# Side-chain requirements of a minibinder for Peptidase C39

The binding site on Peptidase C39 from Campylobacterales poses a problem of mixed chemistry. Aromatic and aliphatic side chains lie beside exposed backbone groups and several charges, so a binder must cover nonpolar surface without leaving buried polar groups unpaired. Every structure and binding outcome below is a prediction, with no measurement behind it.

Target sequence: MKKSILVLLCMMEFSYSFAVKSLQEIHNQFVVRQNYEESCGASSLANLLNFFEFKQFSEQDILKLLQQKTDMLSFQELKEVATFLGYETKGFQLSRDILEKISYPLLVRIEDDPRFPHFVVVINYEGDFIKILDPNFGEYISTKKEFYSVWDRFNKGGYALLIARKDRKPPIIKKLEFPNRSFFK

Starting binder sequence: MTLEEIEKKFGEIEKFLDDGKIRVEVYVDLKKNPDKTAKELINELLEALLKYLDPEVSEVTIYLE

The 65-residue minibinder meets the target through its second helix, its third strand and the loop between them. Residue numbers up to 65 refer to the binder, and higher ones to the target. Each variant is made from, and compared with, the parent, meaning the best design so far.

## 1. Leu46Ala

Leu46, in the binder's second helix, rests against the target's Phe92, Ile102 and Leu162. With alanine here, computed binding falls sharply, and no reliable bound arrangement emerges. A methyl group probably leaves this hydrophobic patch unfilled.

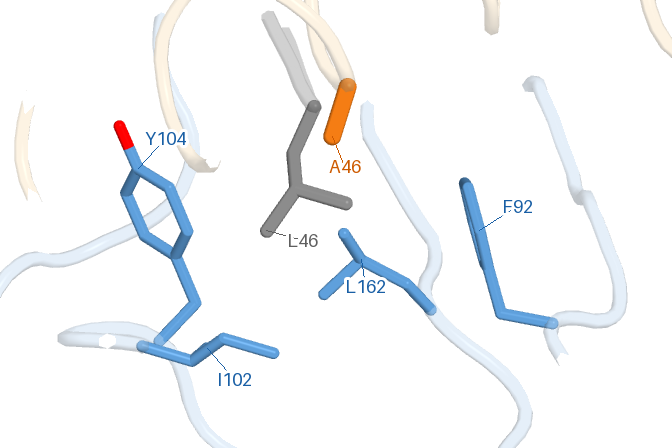
Leu46Ala overlaid on the parent's pose near Phe92, Ile102 and Leu162, with the old side chain gray, the new one orange and target residues blue. Here and below, any dashes link polar atoms that lie close in one sampled model; the text counts only contacts that most of the models share.

## 2. Val57Trp

Val57, in the loop, hydrogen-bonds through its backbone to the target's Lys90. Tryptophan brings a large drop in computed binding. The binder's position becomes uncertain, so any explanation is tentative, but the indole may be too bulky for this loop.

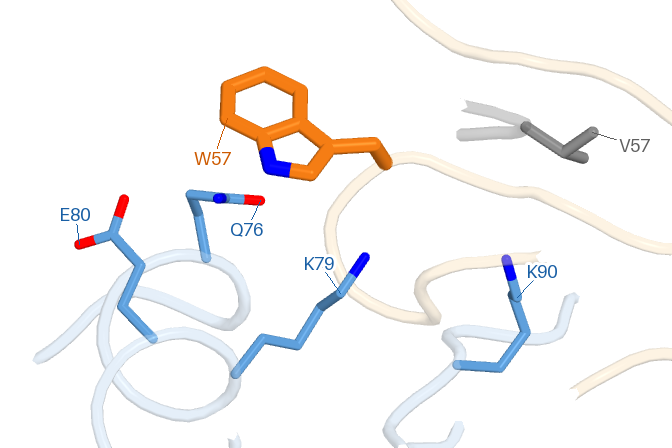
Val57Trp overlaid on the parent's pose near Gln76, Lys79, Glu80 and Lys90.

## 3. Leu49Pro

The helical Leu49 lies against the target's Phe92. Computed binding goes down when it becomes proline. Pro49 makes no steady contact, and the neighbouring contacts of Glu47 with Pro170 and Leu50 with Ile163 disappear. Lacking an amide hydrogen, proline probably distorts the helix as well as uncovering Phe92.

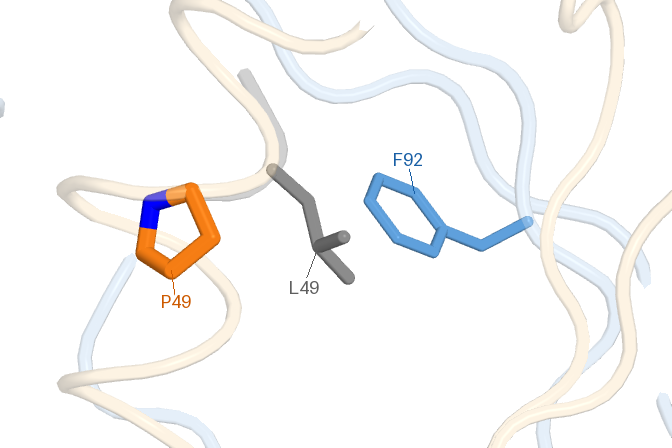
Leu49Pro beside the target's Phe92.

## 4. Lys51Arg

Lys51, near the end of the helix, only grazes the target's Lys166 and Arg168. Arginine raises computed binding, and this variant becomes the parent. Arg51 forms a salt bridge with Glu88 and hydrogen-bonds to the backbone of Arg165, Lys166 and Arg168. The charge is unchanged, so the advantage probably lies in the guanidinium group, which can reach several acceptors at once.

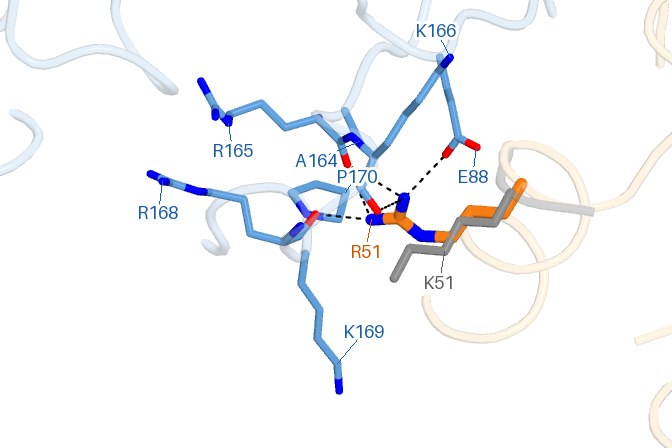
Lys51Arg with the target's Glu88 and the stretch from Ala164 to Pro170.

## 5. Lys39Ser

Lys39, early in the helix, leans on the target's Lys101. Serine leaves computed binding about level, and the parent stays. Ser39 keeps the contact and adds a hydrogen bond to the Lys101 backbone, while Leu53 and Val60 lose interactions with Lys90. A long side chain seems unnecessary here.

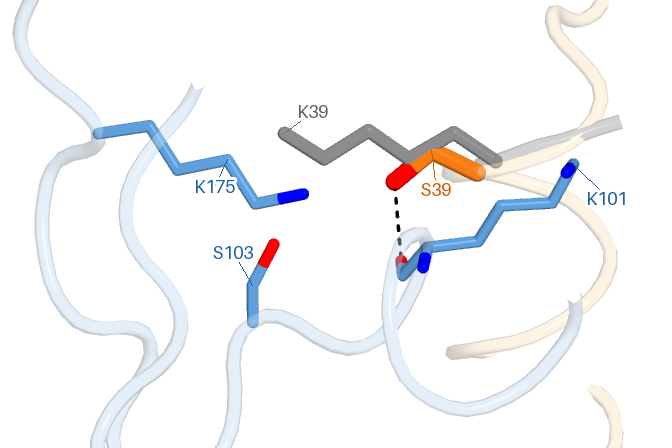
Lys39Ser near the target's Lys101, Ser103 and Lys175.

## 6. Glu47Met

Glu47 extends from the helix to touch the target's Pro170. Computed binding goes up with methionine, and the replacement is carried forward. Met47 reaches Tyr104 and Lys169 as well as Pro170. A flexible nonpolar chain probably suits these rings better than a carboxylate does, enough to outweigh the hydrogen bonds lost from Asn43 to Ser103 and from Leu53 to Lys90.

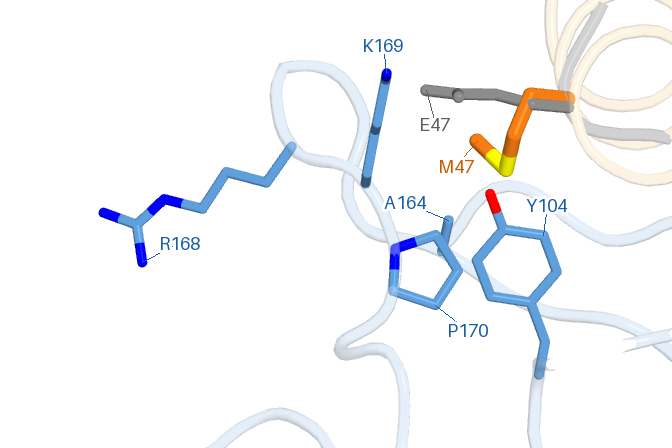
Glu47Met among the target's Tyr104, Lys169 and Pro170.

## 7. Leu50Tyr and Thr61Ser

The helical Leu50 contacts the target's Glu88, Thr89, Lys90, Leu162 and Ala164, whereas Thr61, on the third strand, scarcely meets Gln93. Together, the replacements lower computed binding. Tyr50 hydrogen-bonds to the backbone of Glu88 and Ala164, and Ser61 to Gln93, but Arg51 loses its links to Glu88 and Arg165. The ring may crowd the arginine, although the two replacements' effects cannot be separated.

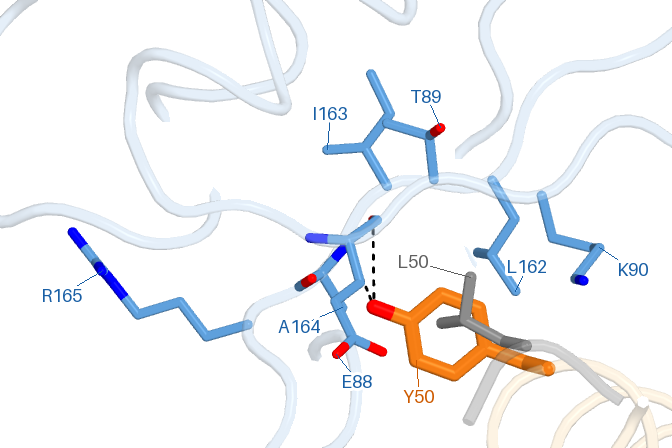
Leu50Tyr near the target's Glu88, Lys90, Leu162 and Ala164.

## 8. Leu50Asn and Thr61Asp

The same positions now receive an amide, in place of the leucine over the target's strands, and an acid, in place of the threonine near Gln93. Computed binding declines. Asn50 hydrogen-bonds to the backbone of Glu88 and Lys90, while Asp61 remains peripheral. Burying an amide may cost more than these bonds repay, or aspartate, a poor strand former, may be responsible.

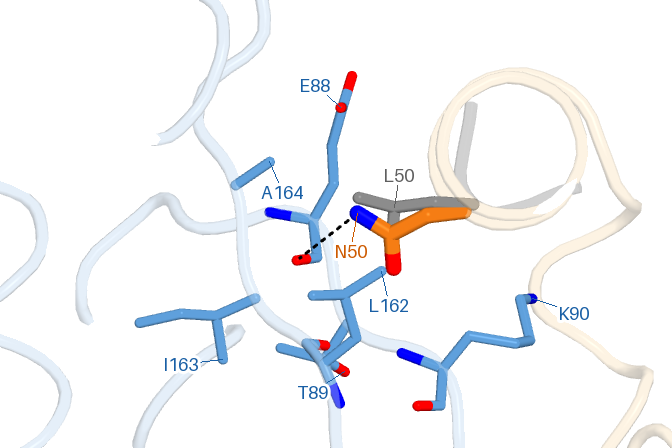
Leu50Asn near the target's Glu88, Thr89, Lys90 and Leu162.

## 9. Ser58Gln

Ser58, in the loop, has only marginal contact with the target's Lys79 and Gly91. Glutamine makes no appreciable difference to computed binding and is not kept. It remains just as marginal, suggesting that this position mostly faces solvent.

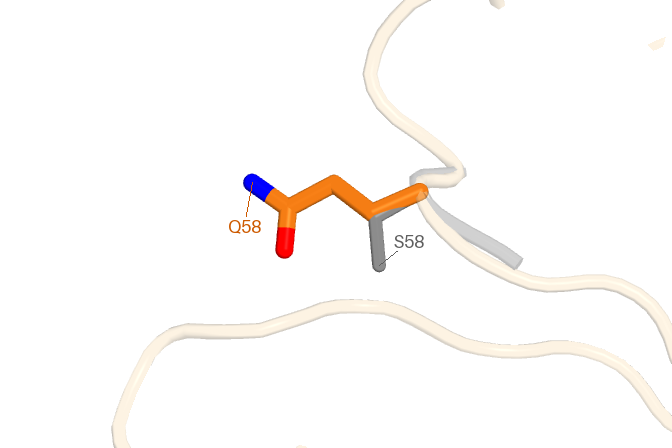
Ser58Gln, with no target residue close enough to be drawn.

## 10. Leu49Pro and Leu50Ala

Leu49 covers the target's Phe92, and Leu50 lies between Glu88 and Leu162. Replacing both sends computed binding steeply down. Pro49 leaves Phe92, new backbone hydrogen bonds form to Glu88 and Lys90, and Arg51 loses its bonds to Glu88, Arg165 and Lys166. The helix appears to shift. Proline is already unfavorable alone, but alanine's share is unresolved.

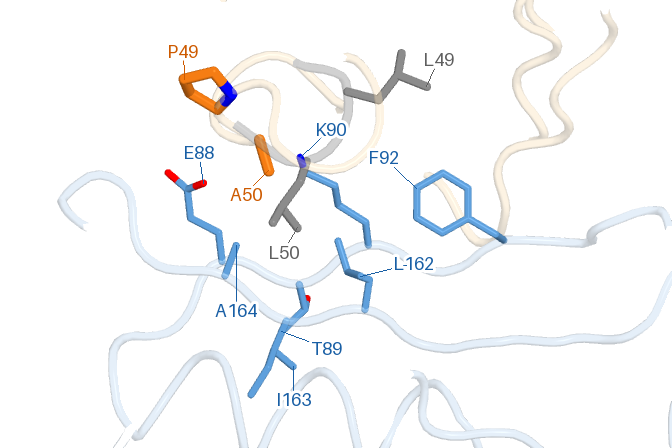
Leu49Pro and Leu50Ala near the target's Glu88, Lys90, Phe92 and Leu162.

## 11. Ile42Arg

Ile42, in the helix, sits against the target's Ile98 and Lys101. Computed binding is far lower with arginine, and the prediction settles on no dependable complex. The likely cause is a long, charged side chain forced against a hydrophobic residue and next to another positive charge.

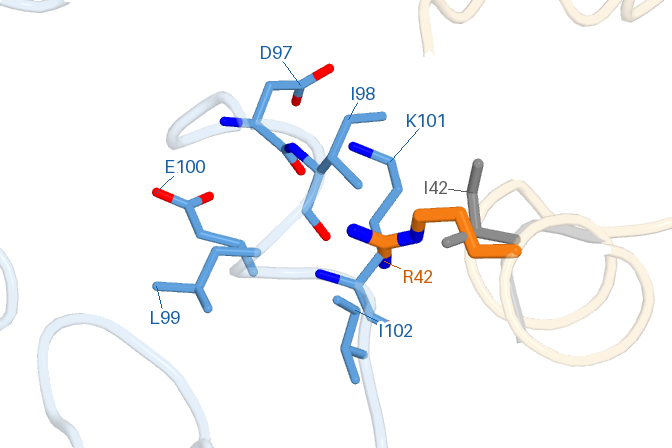
Ile42Arg overlaid on the parent's pose near Ile98, Lys101 and Ile102.

## 12. Pro55Tyr

The loop residue Pro55 merely brushes the target's Lys90. Tyrosine takes computed binding down. It gains no real contact, and backbone hydrogen bonds from Asp54 to Lys90 and from Val60 to Gly91 are lost, although Leu53 gains one to Lys90. Proline's rigidity may help hold the loop and strand in place.

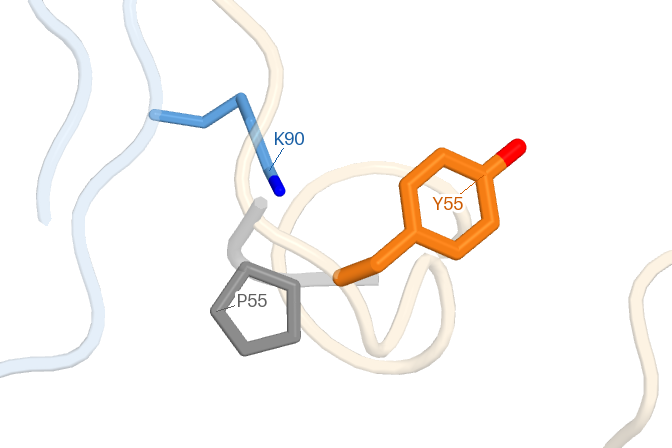
Pro55Tyr beside the target's Lys90.

## 13. Val57Leu

In the current parent, Val57 makes only slight contact with the target's Lys90. Computed binding goes down with leucine. Leu57 is equally peripheral, but Glu59 loses contact with Gln93, and Val60 with Lys90 and the Gly91 backbone. Considered alongside tryptophan, this suggests that extra bulk here disturbs the adjoining strand.

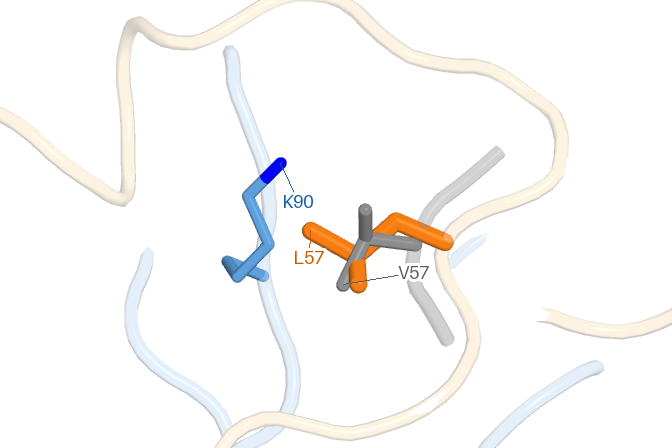
Val57Leu beside the target's Lys90.

## 14. Leu50Ala and Glu59Leu

Leu50 spans the target's strands around Lys90 and Leu162, while Glu59, on the third strand, touches Gln93 and Tyr159. With this pair, computed binding rises, and both replacements enter the parent.

Leu59 adds Phe92 to the old contacts, and Ala50 retains only Leu162. Met47 reaches Ala164, and Arg51 and Tyr52 settle against Lys166, although Arg51 gives up its Glu88 salt bridge and its hydrogen bond to Lys166. Leucine may suit the aromatic surface better than glutamate, and alanine may let the helix sit closer, but neither is tested alone.

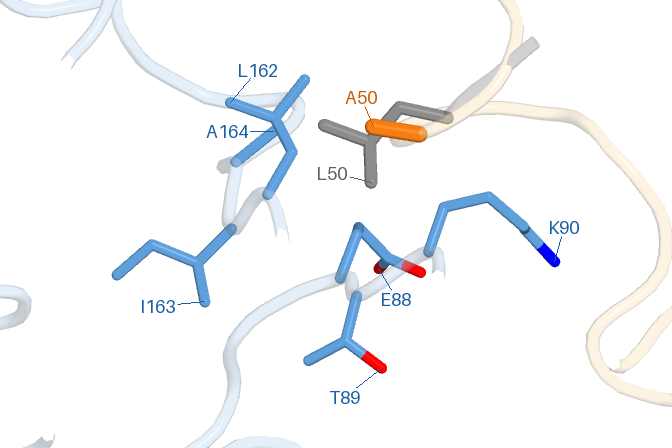
Leu50Ala near the target's Glu88, Lys90, Leu162 and Ala164.

## 15. Leu64Glu

Leu64, at the end of the third strand, touches the target's Ile98 and Lys101. Computed binding holds steady with glutamate, so the parent is retained. Glu64 still meets Ile98 and forms a salt bridge with Lys101, which plausibly just offsets the loss of hydrophobic character.

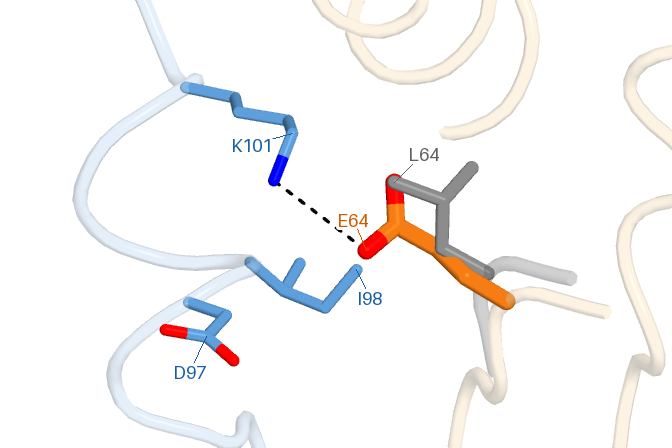
Leu64Glu near the target's Asp97, Ile98 and Lys101.

## 16. Ile22Thr and Ser58Gln

Ile22, on the second strand, has no lasting target contact, and Ser58 lies at the fringe near Lys79 and Gly91. The pair leaves computed binding essentially unchanged and is not adopted. Neither new residue engages the target further, and the loss of Asn43's backbone hydrogen bond to Tyr104 has no evident cost.

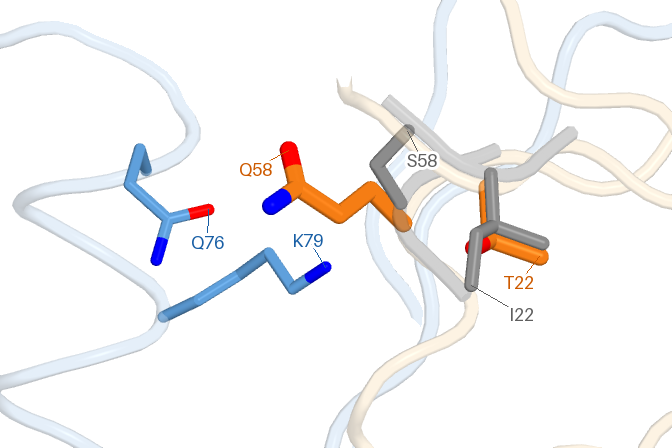
Ile22Thr and Ser58Gln, with the target's Gln76 and Lys79.

## 17. Lys39Ser

This replacement returns in the newer parent, where Lys39 still rests on the target's Lys101. Computed binding again changes little, and lysine stays. Ser39 hydrogen-bonds to the Lys101 backbone, while Asn43 trades a bond to Tyr104 for one to Ser103. These polar arrangements appear roughly equivalent.

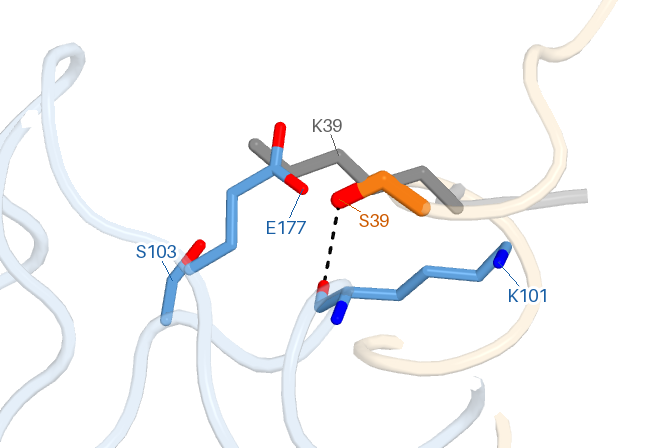
Lys39Ser near the target's Lys101, Ser103 and Glu177.

## 18. Leu46Ile

Leu46 now contacts the target's Phe92 and Ile102. Isoleucine gives much the same computed binding, and the parent stands. Ile46 also reaches Tyr104 and Leu162, while Asn43 loses its backbone bond to Tyr104. Set against the alanine result, this suggests that hydrophobic volume matters more than branching.

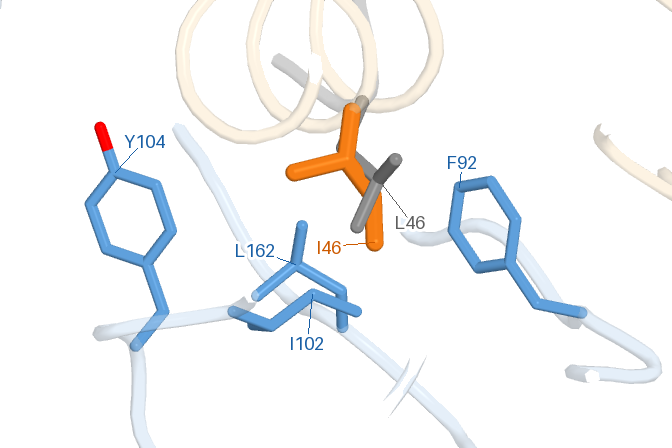
Leu46Ile among the target's Phe92, Ile102, Tyr104 and Leu162.

## The resulting design

The best design is variant 14, which carries Glu47Met, Leu50Ala, Lys51Arg and Glu59Leu. Its computed binding is far above that of the starting binder, and its interface is predicted with confidence.

Final binder sequence: MTLEEIEKKFGEIEKFLDDGKIRVEVYVDLKKNPDKTAKELINELLMALARYLDPEVSLVTIYLE

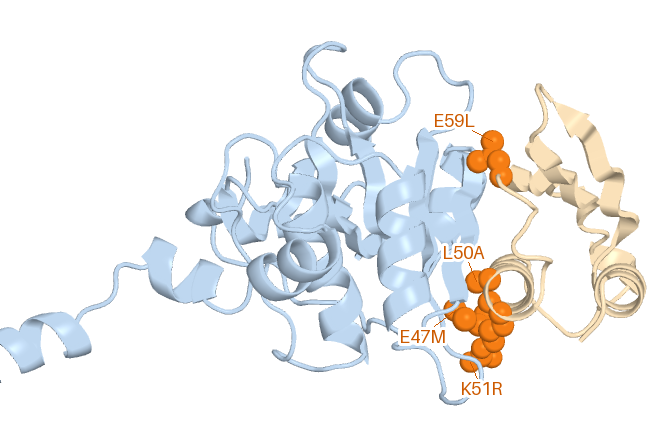
The final complex, with the target pale blue, the binder pale orange and the side chains that differ from the start as orange spheres.

## What the target asks of a binder

The predictions favor a hydrophobic centre, with the binder's Ile42, Leu46 and Leu49 covering the target's Ile98, Ile102 and Phe92. Leucine or isoleucine serves at 46. Methionine at 47 extends the nonpolar contact to Tyr104 and Pro170, and alanine at 50 is favored together with leucine at 59.

Around this centre, the favored design pairs polar groups with target backbone. Arg51 binds the loop from Arg165 to Arg168, Asn43 binds Lys101 and Ser103, and Val60 pairs with Gly91 and Gln93, apparently helped by Pro55 and a compact Val57. Positions 39, 58 and 64 tolerate the polar replacements tried.

The predictions argue against arginine at 42, alanine at 46, proline at 49, tyrosine at 55 and larger residues at 57. Tyrosine and asparagine at 50 are also disfavored, though each is seen only with a replacement at 61. An added hydrogen bond or salt bridge does not by itself ensure higher computed binding.